Nanobody Mutants Against the Sulfur Carrier Protein TusA

The target is TusA, a sulfurtransferase protein from Alphaproteobacteria, and the sequence used here may be one domain of it. Proteins of this family are small sulfur carriers that pass sulfur between partner proteins. The binder is a nanobody, a single antibody domain that meets its target mainly through three loops, CDR1, CDR2 and CDR3. Residues in both chains are numbered sequentially along the sequences shown.

Target sequence: MNPVRYDLRGLKCPLPVMKTRRKLAAMTSGTLVLVDTSDPMAVIDMPHFCNEDGHELVATEKTEDGHRFLIRKR

The site is mostly a face of strands. On the target, Leu32, Leu34 and Leu70 offer greasy surface, and the strand from Glu56 to Lys62 offers both side chains and exposed backbone. Arg5, Arg68 and Arg72 add positive charge, Glu61 adds negative charge, and Asn2, Pro3 and Arg74 lie in loops at the margin. A good partner therefore has to combine apolar contact with well-placed polar and charged groups.

Starting binder sequence: EVQLVESGGGLVQAGGSLRLSCVASGITDPNRAMAWYRQPPGNERDWVATINSEKTYYADSVKGRFTVSRDNAKNTLYLQMNSLEPEDTATYYCWDFRDLIWGQGTLVTVSS

Structure prediction before any mutation:
Amino acid sequence: MNPVRYDLRGLKCPLPVMKTRRKLAAMTSGTLVLVDTSDPMAVIDMPHFCNEDGHELVATEKTEDGHRFLIRKR
Amino acid sequence: EVQLVESGGGLVQAGGSLRLSCVASGITDPNRAMAWYRQPPGNERDWVATINSEKTYYADSVKGRFTVSRDNAKNTLYLQMNSLEPEDTATYYCWDFRDLIWGQGTLVTVSS
């Protein structure tokens, strides 16, 4: 299965982190989620969220609309 | 236009080794995050390994046996697979995280 894609463009702080936390809570450990964001704060907030909740931020890339994160649930 | 072409798959005995290659064309940043996935017969595609500009990451099932690497001069991503097991039998896919591009896959069959 491709990574689960979760499109959170258009949402502003705190919603990208809140929705990502909820999404990961429903998934099994070791699963990867690809999250798209457009809020400028997400590039700061998402790494902090991953660190706080113990998830692995595997990759970050700048996109046309914002940033994309690849997160592995622990 | 990023295009990814995998090669190096084949039939190998359990305990053996194989090295897969993924040649990328159309990339402008060789340090982009790239990954290997695999799809066992009749199953969903599973993540295997990721390489980004700083680190490599592995699924627990392959850690210590598989190594992802790349040669930026050749725009090639590698997967060294050692101590192969029948459960490693799958079509292996190269994936570019930046542009969400998949290769066509290369089949690896591990016989007991």

In the starting binder, CDR3 does much of the work. Phe97 lies against a broad patch of the target, Trp95 touches target Pro3 and Leu34, and Arg98 sits by target Glu61. In CDR2, Thr50, Asn52 and Tyr57 all meet target Val58. From the framework, Trp47 covers target Leu32 and Arg72, while Asp60 forms a salt bridge with that same arginine. Every structure here is a computed model, and every verdict on binding is a prediction drawn from how the modelled interface scores, not a laboratory measurement.

Each mutant below is compared with the baseline, meaning the best design so far. A mutation is carried forward only when its mutant becomes the new baseline.

Mutant 1. The mutation is L100M, in CDR3. In the baseline, binder Leu100 rests against target Leu34 and the side chain of target Arg68. With L100M, the binder is expected to bind much less tightly, so the baseline keeps Leu100. The model does not settle on a dependable placement for Met100, so its new contacts cannot be read. Methionine is also apolar and of similar size, so polarity does not explain the large drop; perhaps this spot is sensitive to side-chain shape.

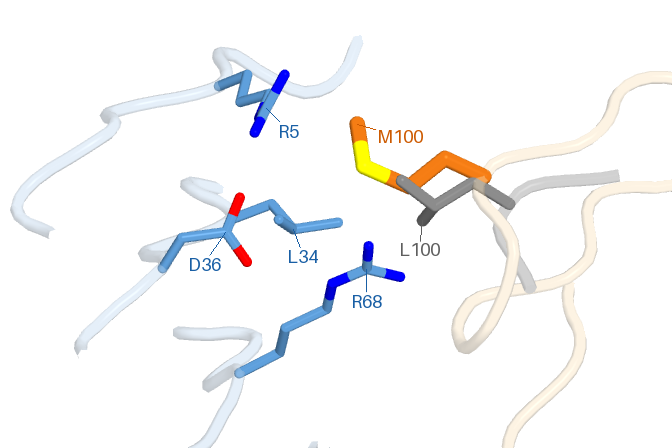
L100M in close-up, with the old side chain in gray, the new one in orange, and target residues Arg5, Leu34, Asp36 and Arg68 in blue. Each close-up shows one of several predicted models, with close polar atoms joined by dashes; the discussion ignores those that don't recur across predictions.

Mutant 2. The mutation is F97D, also in CDR3. Binder Phe97 has the widest reach of any residue in the baseline, touching target Leu34, Ala59, Thr60, Glu61, Arg68, Phe69 and Leu70. F97D seems to diminish predicted affinity severely, and Phe97 stays. No trustworthy position emerges for Asp97. A likely reason is that a small, negatively charged side chain cannot replace a large apolar one beside the target's leucines and phenylalanine.

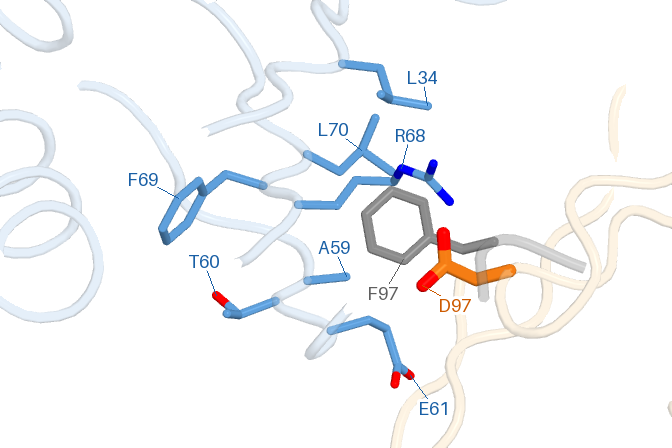
F97D laid onto the earlier design's pose, with target residues Leu34, Ala59, Thr60, Glu61, Arg68, Phe69 and Leu70.

Mutant 3. Three mutations arrive together: T50A/N52D/L100V. In CDR2, binder Thr50 touches target Val58, and the side chain of binder Asn52 hydrogen-bonds to the backbone of that same valine. In CDR3, binder Leu100 covers target Leu34 and Arg68. If the binder is given T50A/N52D/L100V, it will likely bind the target far worse, and none of the three is kept. The modelled interface is too uncertain to show what replaces the old contacts. Each mutation alters a contacting side chain, by size or by charge, but the group cannot show which one does the damage.

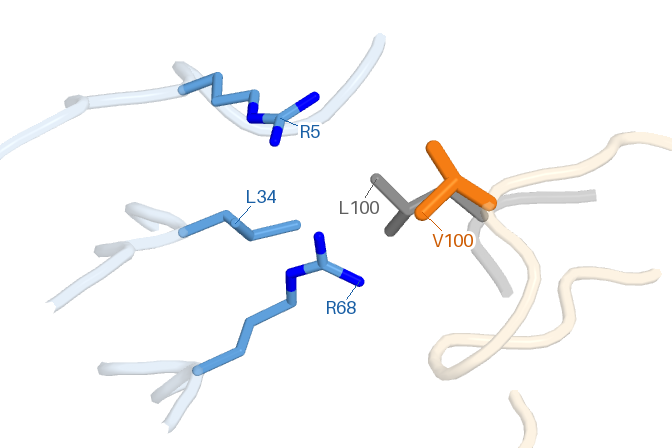
L100V, one of the three mutations, laid onto the earlier design's pose near target residues Arg5, Leu34 and Arg68.

Mutant 4. The mutation is L100Q, again at the CDR3 position where binder Leu100 meets target Leu34 and Arg68. Once L100Q is introduced, the binder is predicted to become a weaker binder, and the baseline is unchanged. Where Gln100 would sit is unclear from the model. Glutamine is polar where leucine is apolar, which probably suits the contact with target Leu34 poorly.

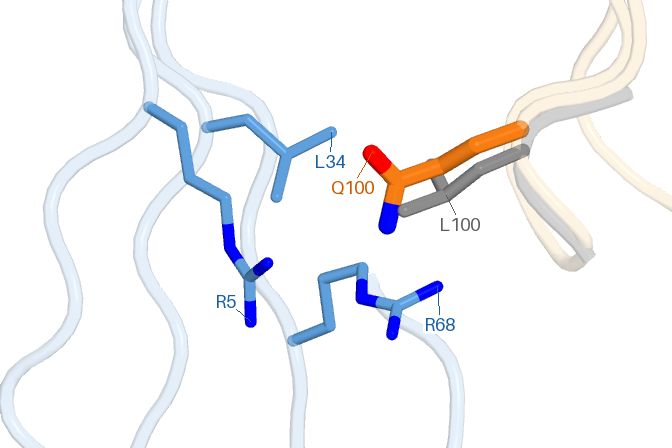
L100Q in close-up, with target residues Arg5, Leu34 and Arg68.

Mutant 5. The mutation is N52Q, in CDR2. The side chain of binder Asn52 hydrogen-bonds to the backbone of target Val58. With N52Q, the binder is expected to bind more tightly, so Gln52 joins the baseline. The side chain of Gln52 now hydrogen-bonds to the backbone of target Thr60 instead, while neighboring binder Thr50 loses its touch on target Val58. Glutamine has the same polar group on a longer side chain, which may let it reach this different stretch of strand.

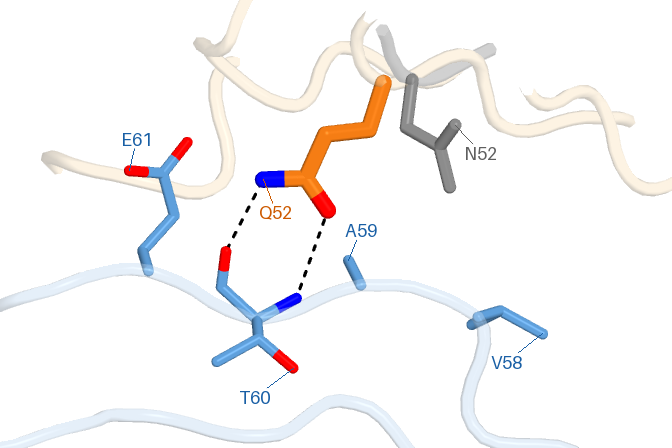
N52Q in close-up, with target residues Val58, Ala59, Thr60 and Glu61.

Mutant 6. The mutation is F97M. Binder Phe97 still covers its broad patch on the target, from Leu34 through the Ala59 to Glu61 stretch and on to Arg68, Phe69 and Leu70. F97M seems to enhance predicted affinity by a large margin, and Met97 enters the baseline beside Gln52. Met97 touches all the same target residues, and its backbone gains a hydrogen bond to target Arg68. Binder Thr50 regains target Val58, whereas binder Leu100 lets go of target Leu34 and binder Trp102 of target Asn2. Methionine is apolar like phenylalanine but has no rigid ring, which may allow the loop to settle closer while keeping its greasy contact.

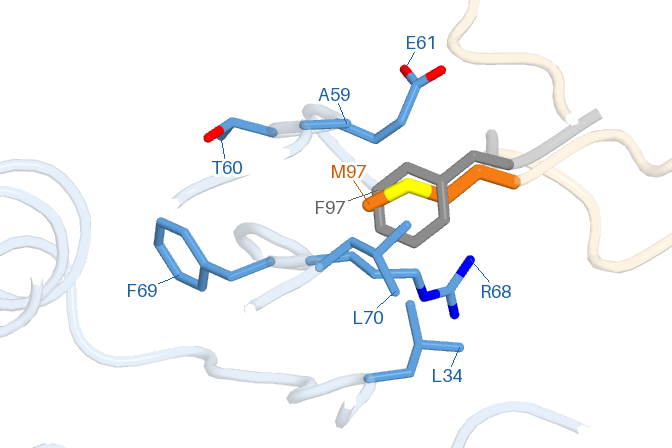
F97M in close-up, with target residues Leu34, Ala59, Thr60, Glu61, Arg68, Phe69 and Leu70.

Mutant 7. Three mutations come together: Y57F/Y58F/D99N. In CDR2, binder Tyr57 lies against target Glu56 and Val58, and binder Tyr58 hydrogen-bonds to target Arg72 through its backbone. In CDR3, binder Asp99 has no lasting contact with the target. If the binder is given Y57F/Y58F/D99N, it will likely bind the target about as well as before, and the baseline keeps its original residues. Phe57 and Phe58 preserve the old contacts, and Asn99 only grazes target Arg68. Phenylalanine keeps tyrosine's aromatic ring and lacks only the hydroxyl, which seems to matter little at these two positions.

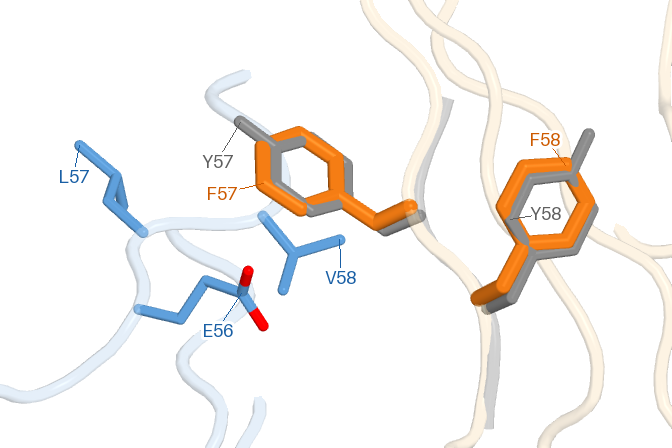
Y57F/Y58F in close-up, with target residues Glu56, Leu57 and Val58.

Mutant 8. The mutation is M97D. Binder Met97 spans the patch that includes target Leu34, Phe69 and Leu70, and its backbone hydrogen-bonds to target Arg68. Once M97D is introduced, the binder is predicted to become a far weaker binder, so Met97 remains. The model gives no reliable account of where Asp97 goes. As with F97D, the likely trouble is a charged side chain facing a largely apolar patch.

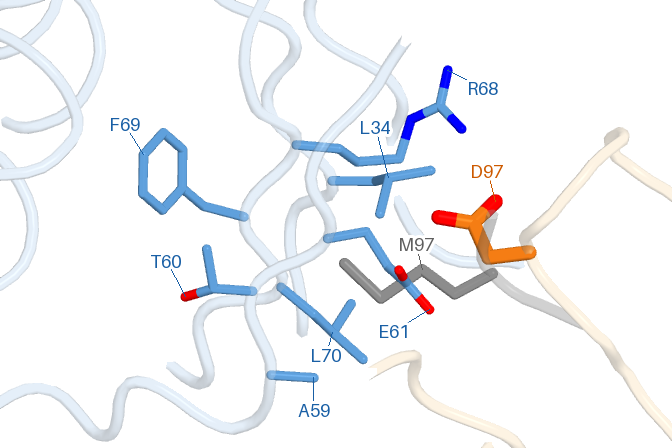
M97D laid onto the earlier design's pose, with target residues Leu34, Ala59, Thr60, Glu61, Arg68, Phe69 and Leu70.

Mutant 9. The mutation is R98E, in CDR3. In the current baseline, binder Arg98 lies against target Glu61 and forms a salt bridge with it, while its backbone hydrogen-bonds to target Arg68. With R98E, the binder is expected to bind much less tightly, and Arg98 is retained. Glu98 has no placement firm enough to interpret. The mutation reverses the charge, so an attraction to target Glu61 probably turns into a repulsion between two negative groups.

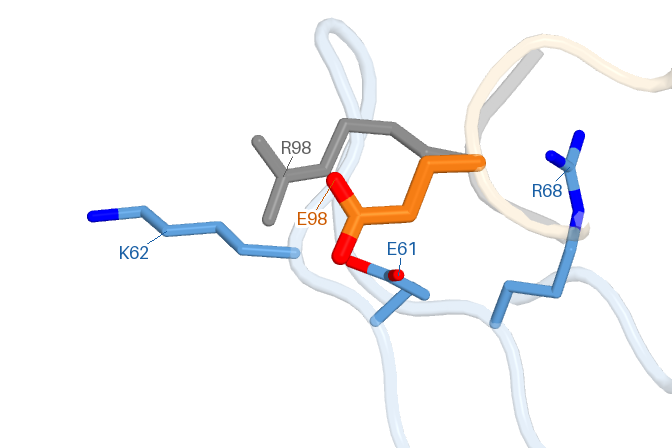
R98E laid onto the earlier design's pose, with target residues Glu61, Lys62 and Arg68.

Mutant 10. Three mutations are combined: Q52D/S53G/M97V. In CDR2, binder Gln52 touches target Ala59 and hydrogen-bonds through its side chain to the backbone of target Thr60; its neighbor, binder Ser53, has no steady contact. In CDR3, binder Met97 covers its broad patch and holds target Arg68 by a backbone hydrogen bond. Q52D/S53G/M97V seems to diminish predicted affinity sharply, and all three are dropped. The new contacts are too poorly defined to compare. Q52D shortens a contacting side chain and adds negative charge, which may hurt, but the three effects cannot be separated.

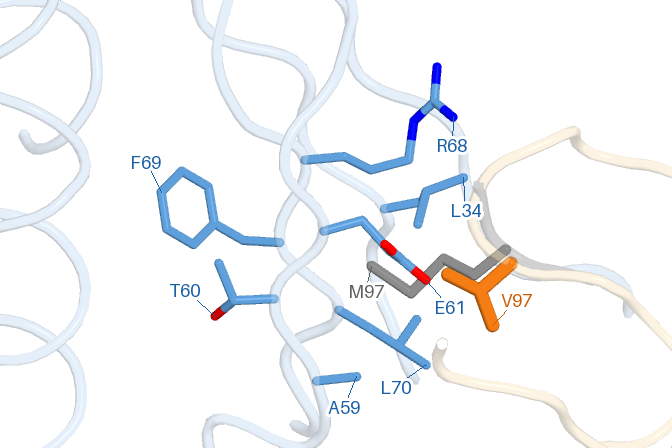
M97V, one of the three mutations, laid onto the earlier design's pose near target residues Leu34, Ala59, Thr60, Glu61, Arg68, Phe69 and Leu70.

Mutant 11. Another trio follows: T50N/M97V/D99S. Binder Thr50 touches target Val58, binder Met97 has the wide contacts just described, and binder Asp99 has no steady partner. If the binder is given T50N/M97V/D99S, it will likely bind the target better, and all three mutations join Gln52 in the baseline. Asn50 still meets target Val58. Val97 covers less than methionine did, touching target Ala59, Glu61 and Arg68, but it keeps the backbone hydrogen bond to Arg68. Ser99 makes only a fleeting contact with that arginine. The contacts do not explain the gain, nor do they show which mutation provides it.

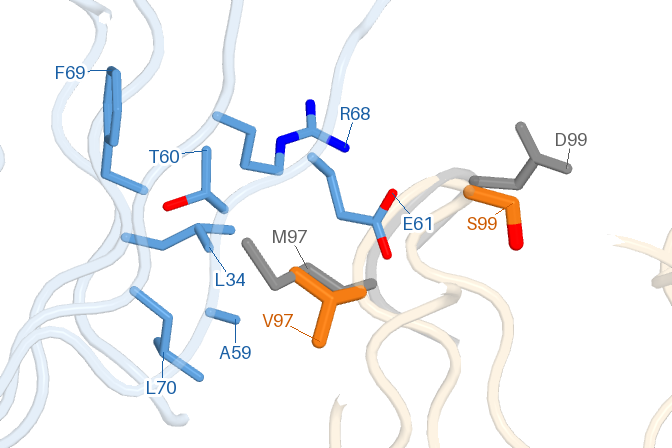
M97V/D99S in close-up, with target residues Leu34, Ala59, Thr60, Glu61, Arg68, Phe69 and Leu70.

Mutant 12. The mutation is Q52W, in CDR2. Binder Gln52 hydrogen-bonds through its side chain to the backbone of target Thr60. Once Q52W is introduced, the binder is predicted to become a much weaker binder, and Gln52 stays. Trp52 keeps a hydrogen bond to that backbone and even adds contact with target Val58, Ala59 and Thr60, though binder Val97 loses target Ala59. This contact list does not account for so large a drop. Tryptophan's bulk may carry a cost that the list does not show.

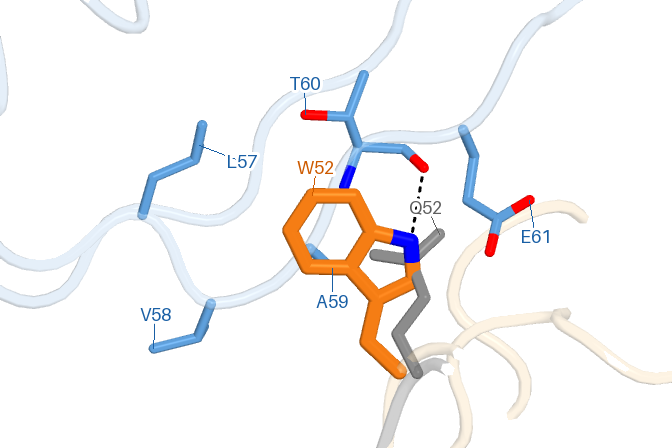
Q52W in close-up, with target residues Leu57, Val58, Ala59, Thr60 and Glu61.

Mutant 13. The mutation is Y57F, now on its own. Binder Tyr57 rests against target Glu56 and Val58. With Y57F, the binder is expected to bind about as tightly as before, and the baseline keeps Tyr57. Phe57 touches the same two target residues. The aromatic ring is retained, so the hydroxyl again appears dispensable.

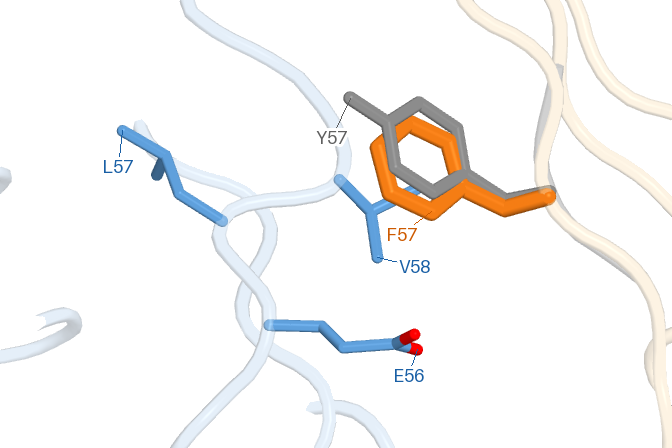
Y57F in close-up, with target residues Glu56, Leu57 and Val58.

Mutant 14. The mutation is V97L. Binder Val97 touches target Ala59, Glu61 and Arg68, with its backbone hydrogen-bonded to Arg68. V97L seems to diminish predicted affinity, and Val97 is kept. Leu97 retains target Glu61 and Arg68, including the hydrogen bond, but exchanges target Ala59 for Leu34, while binder Gln52 picks up Ala59. Contacts are traded more than lost, so they do not clearly explain the decline; leucine's larger size may simply fit less well in this baseline.

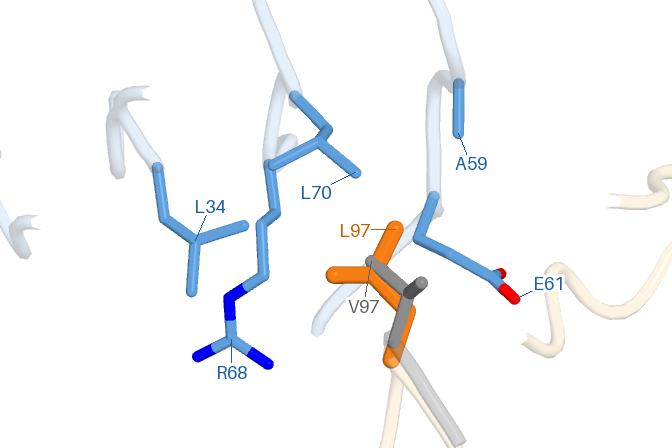
V97L in close-up, with target residues Leu34, Ala59, Glu61, Arg68 and Leu70.

Mutant 15. The mutation is Y57L, at the CDR2 position where binder Tyr57 meets target Glu56 and Val58. If the binder is given Y57L, it will likely bind the target worse, so Tyr57 stays. Leu57 still reaches both target residues. Nearby, binder Gln52 gains target Ala59, and the side chain of binder Lys55 hydrogen-bonds to the backbone of target Leu57, while binder Val97 loses Ala59. Since phenylalanine is tolerated here, the missing aromatic ring is a plausible cause.

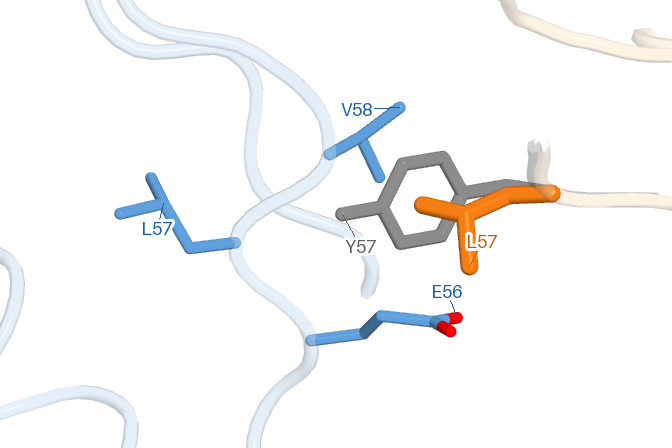
Y57L in close-up, with target residues Glu56, Leu57 and Val58.

Mutant 16. Three mutations are made at once: N50T/Y57F/L100V. Binder Asn50 touches target Val58, binder Tyr57 touches target Glu56 and Val58, and binder Leu100 lies against target Arg68. Once N50T/Y57F/L100V is introduced, the binder is predicted to become a weaker binder, and the baseline stands. Thr50 and Phe57 hold their old contacts, but Val100 moves from target Arg68 to Arg5. Binder Val97 loses both its contact and its backbone hydrogen bond with Arg68, while binder Trp95 gains target Leu70. Y57F alone changes little, so suspicion falls on the other two, perhaps on the smaller side chain at position 100, though they are not separated.

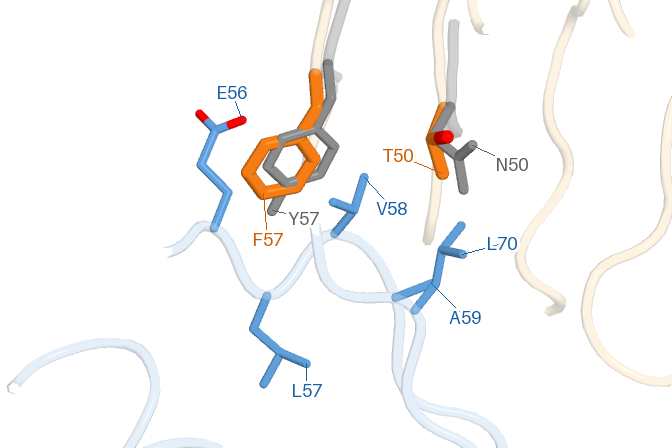
Y57F/N50T in close-up, with target residues Glu56, Leu57, Val58, Ala59 and Leu70.

The best design overall is the baseline set by mutant 11. It differs from the starting binder by T50N, N52Q, F97V and D99S, and is predicted to bind far better than the starting binder does.

Final binder sequence: EVQLVESGGGLVQAGGSLRLSCVASGITDPNRAMAWYRQPPGNERDWVANIQSEKTYYADSVKGRFTVSRDNAKNTLYLQMNSLEPEDTATYYCWDVRSLIWGQGTLVTVSS

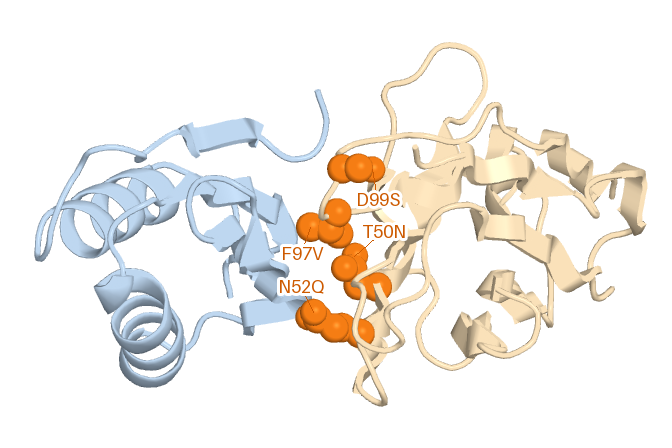
The whole final complex, with the target in pale blue, the binder in pale orange, and the side chains that differ from the start shown as orange spheres.

What this target wants from a binder, so far as the predictions show, is an apolar CDR3 anchored by one positive charge, and a CDR2 that follows the strand from target Glu56 to Thr60. Position 97 calls for an uncharged, apolar side chain: aspartate fails badly in two baselines, methionine improves on phenylalanine, and valine is favored over leucine in the final setting. Valine's own advantage over methionine remains unproven, because it arrives with other mutations. Position 98 favors arginine, which pairs with target Glu61; glutamate there should be avoided. Position 100 favors leucine, since methionine and glutamine both do worse, and valine appears only in groups that lose.

In CDR2, position 52 favors glutamine, whose side chain reaches the backbone of target Thr60. Tryptophan is strongly disfavored there, and aspartate appears only in losing groups. Position 57 wants an aromatic ring, with tyrosine and phenylalanine about equal and leucine worse. Position 50 can touch target Val58 with either threonine or asparagine, but neither is tested alone, and the same doubt covers serine at position 99. Binder Trp47, Asp60 and Trp95 also support the modelled interface, through target Leu32 and Arg72, Arg72 alone, and Pro3 and Leu34 respectively, though no mutation tests them. The broader lesson is that a longer contact list does not guarantee better predicted binding: the final gain comes with fewer contacts at position 97, and Q52W adds contacts yet loses heavily.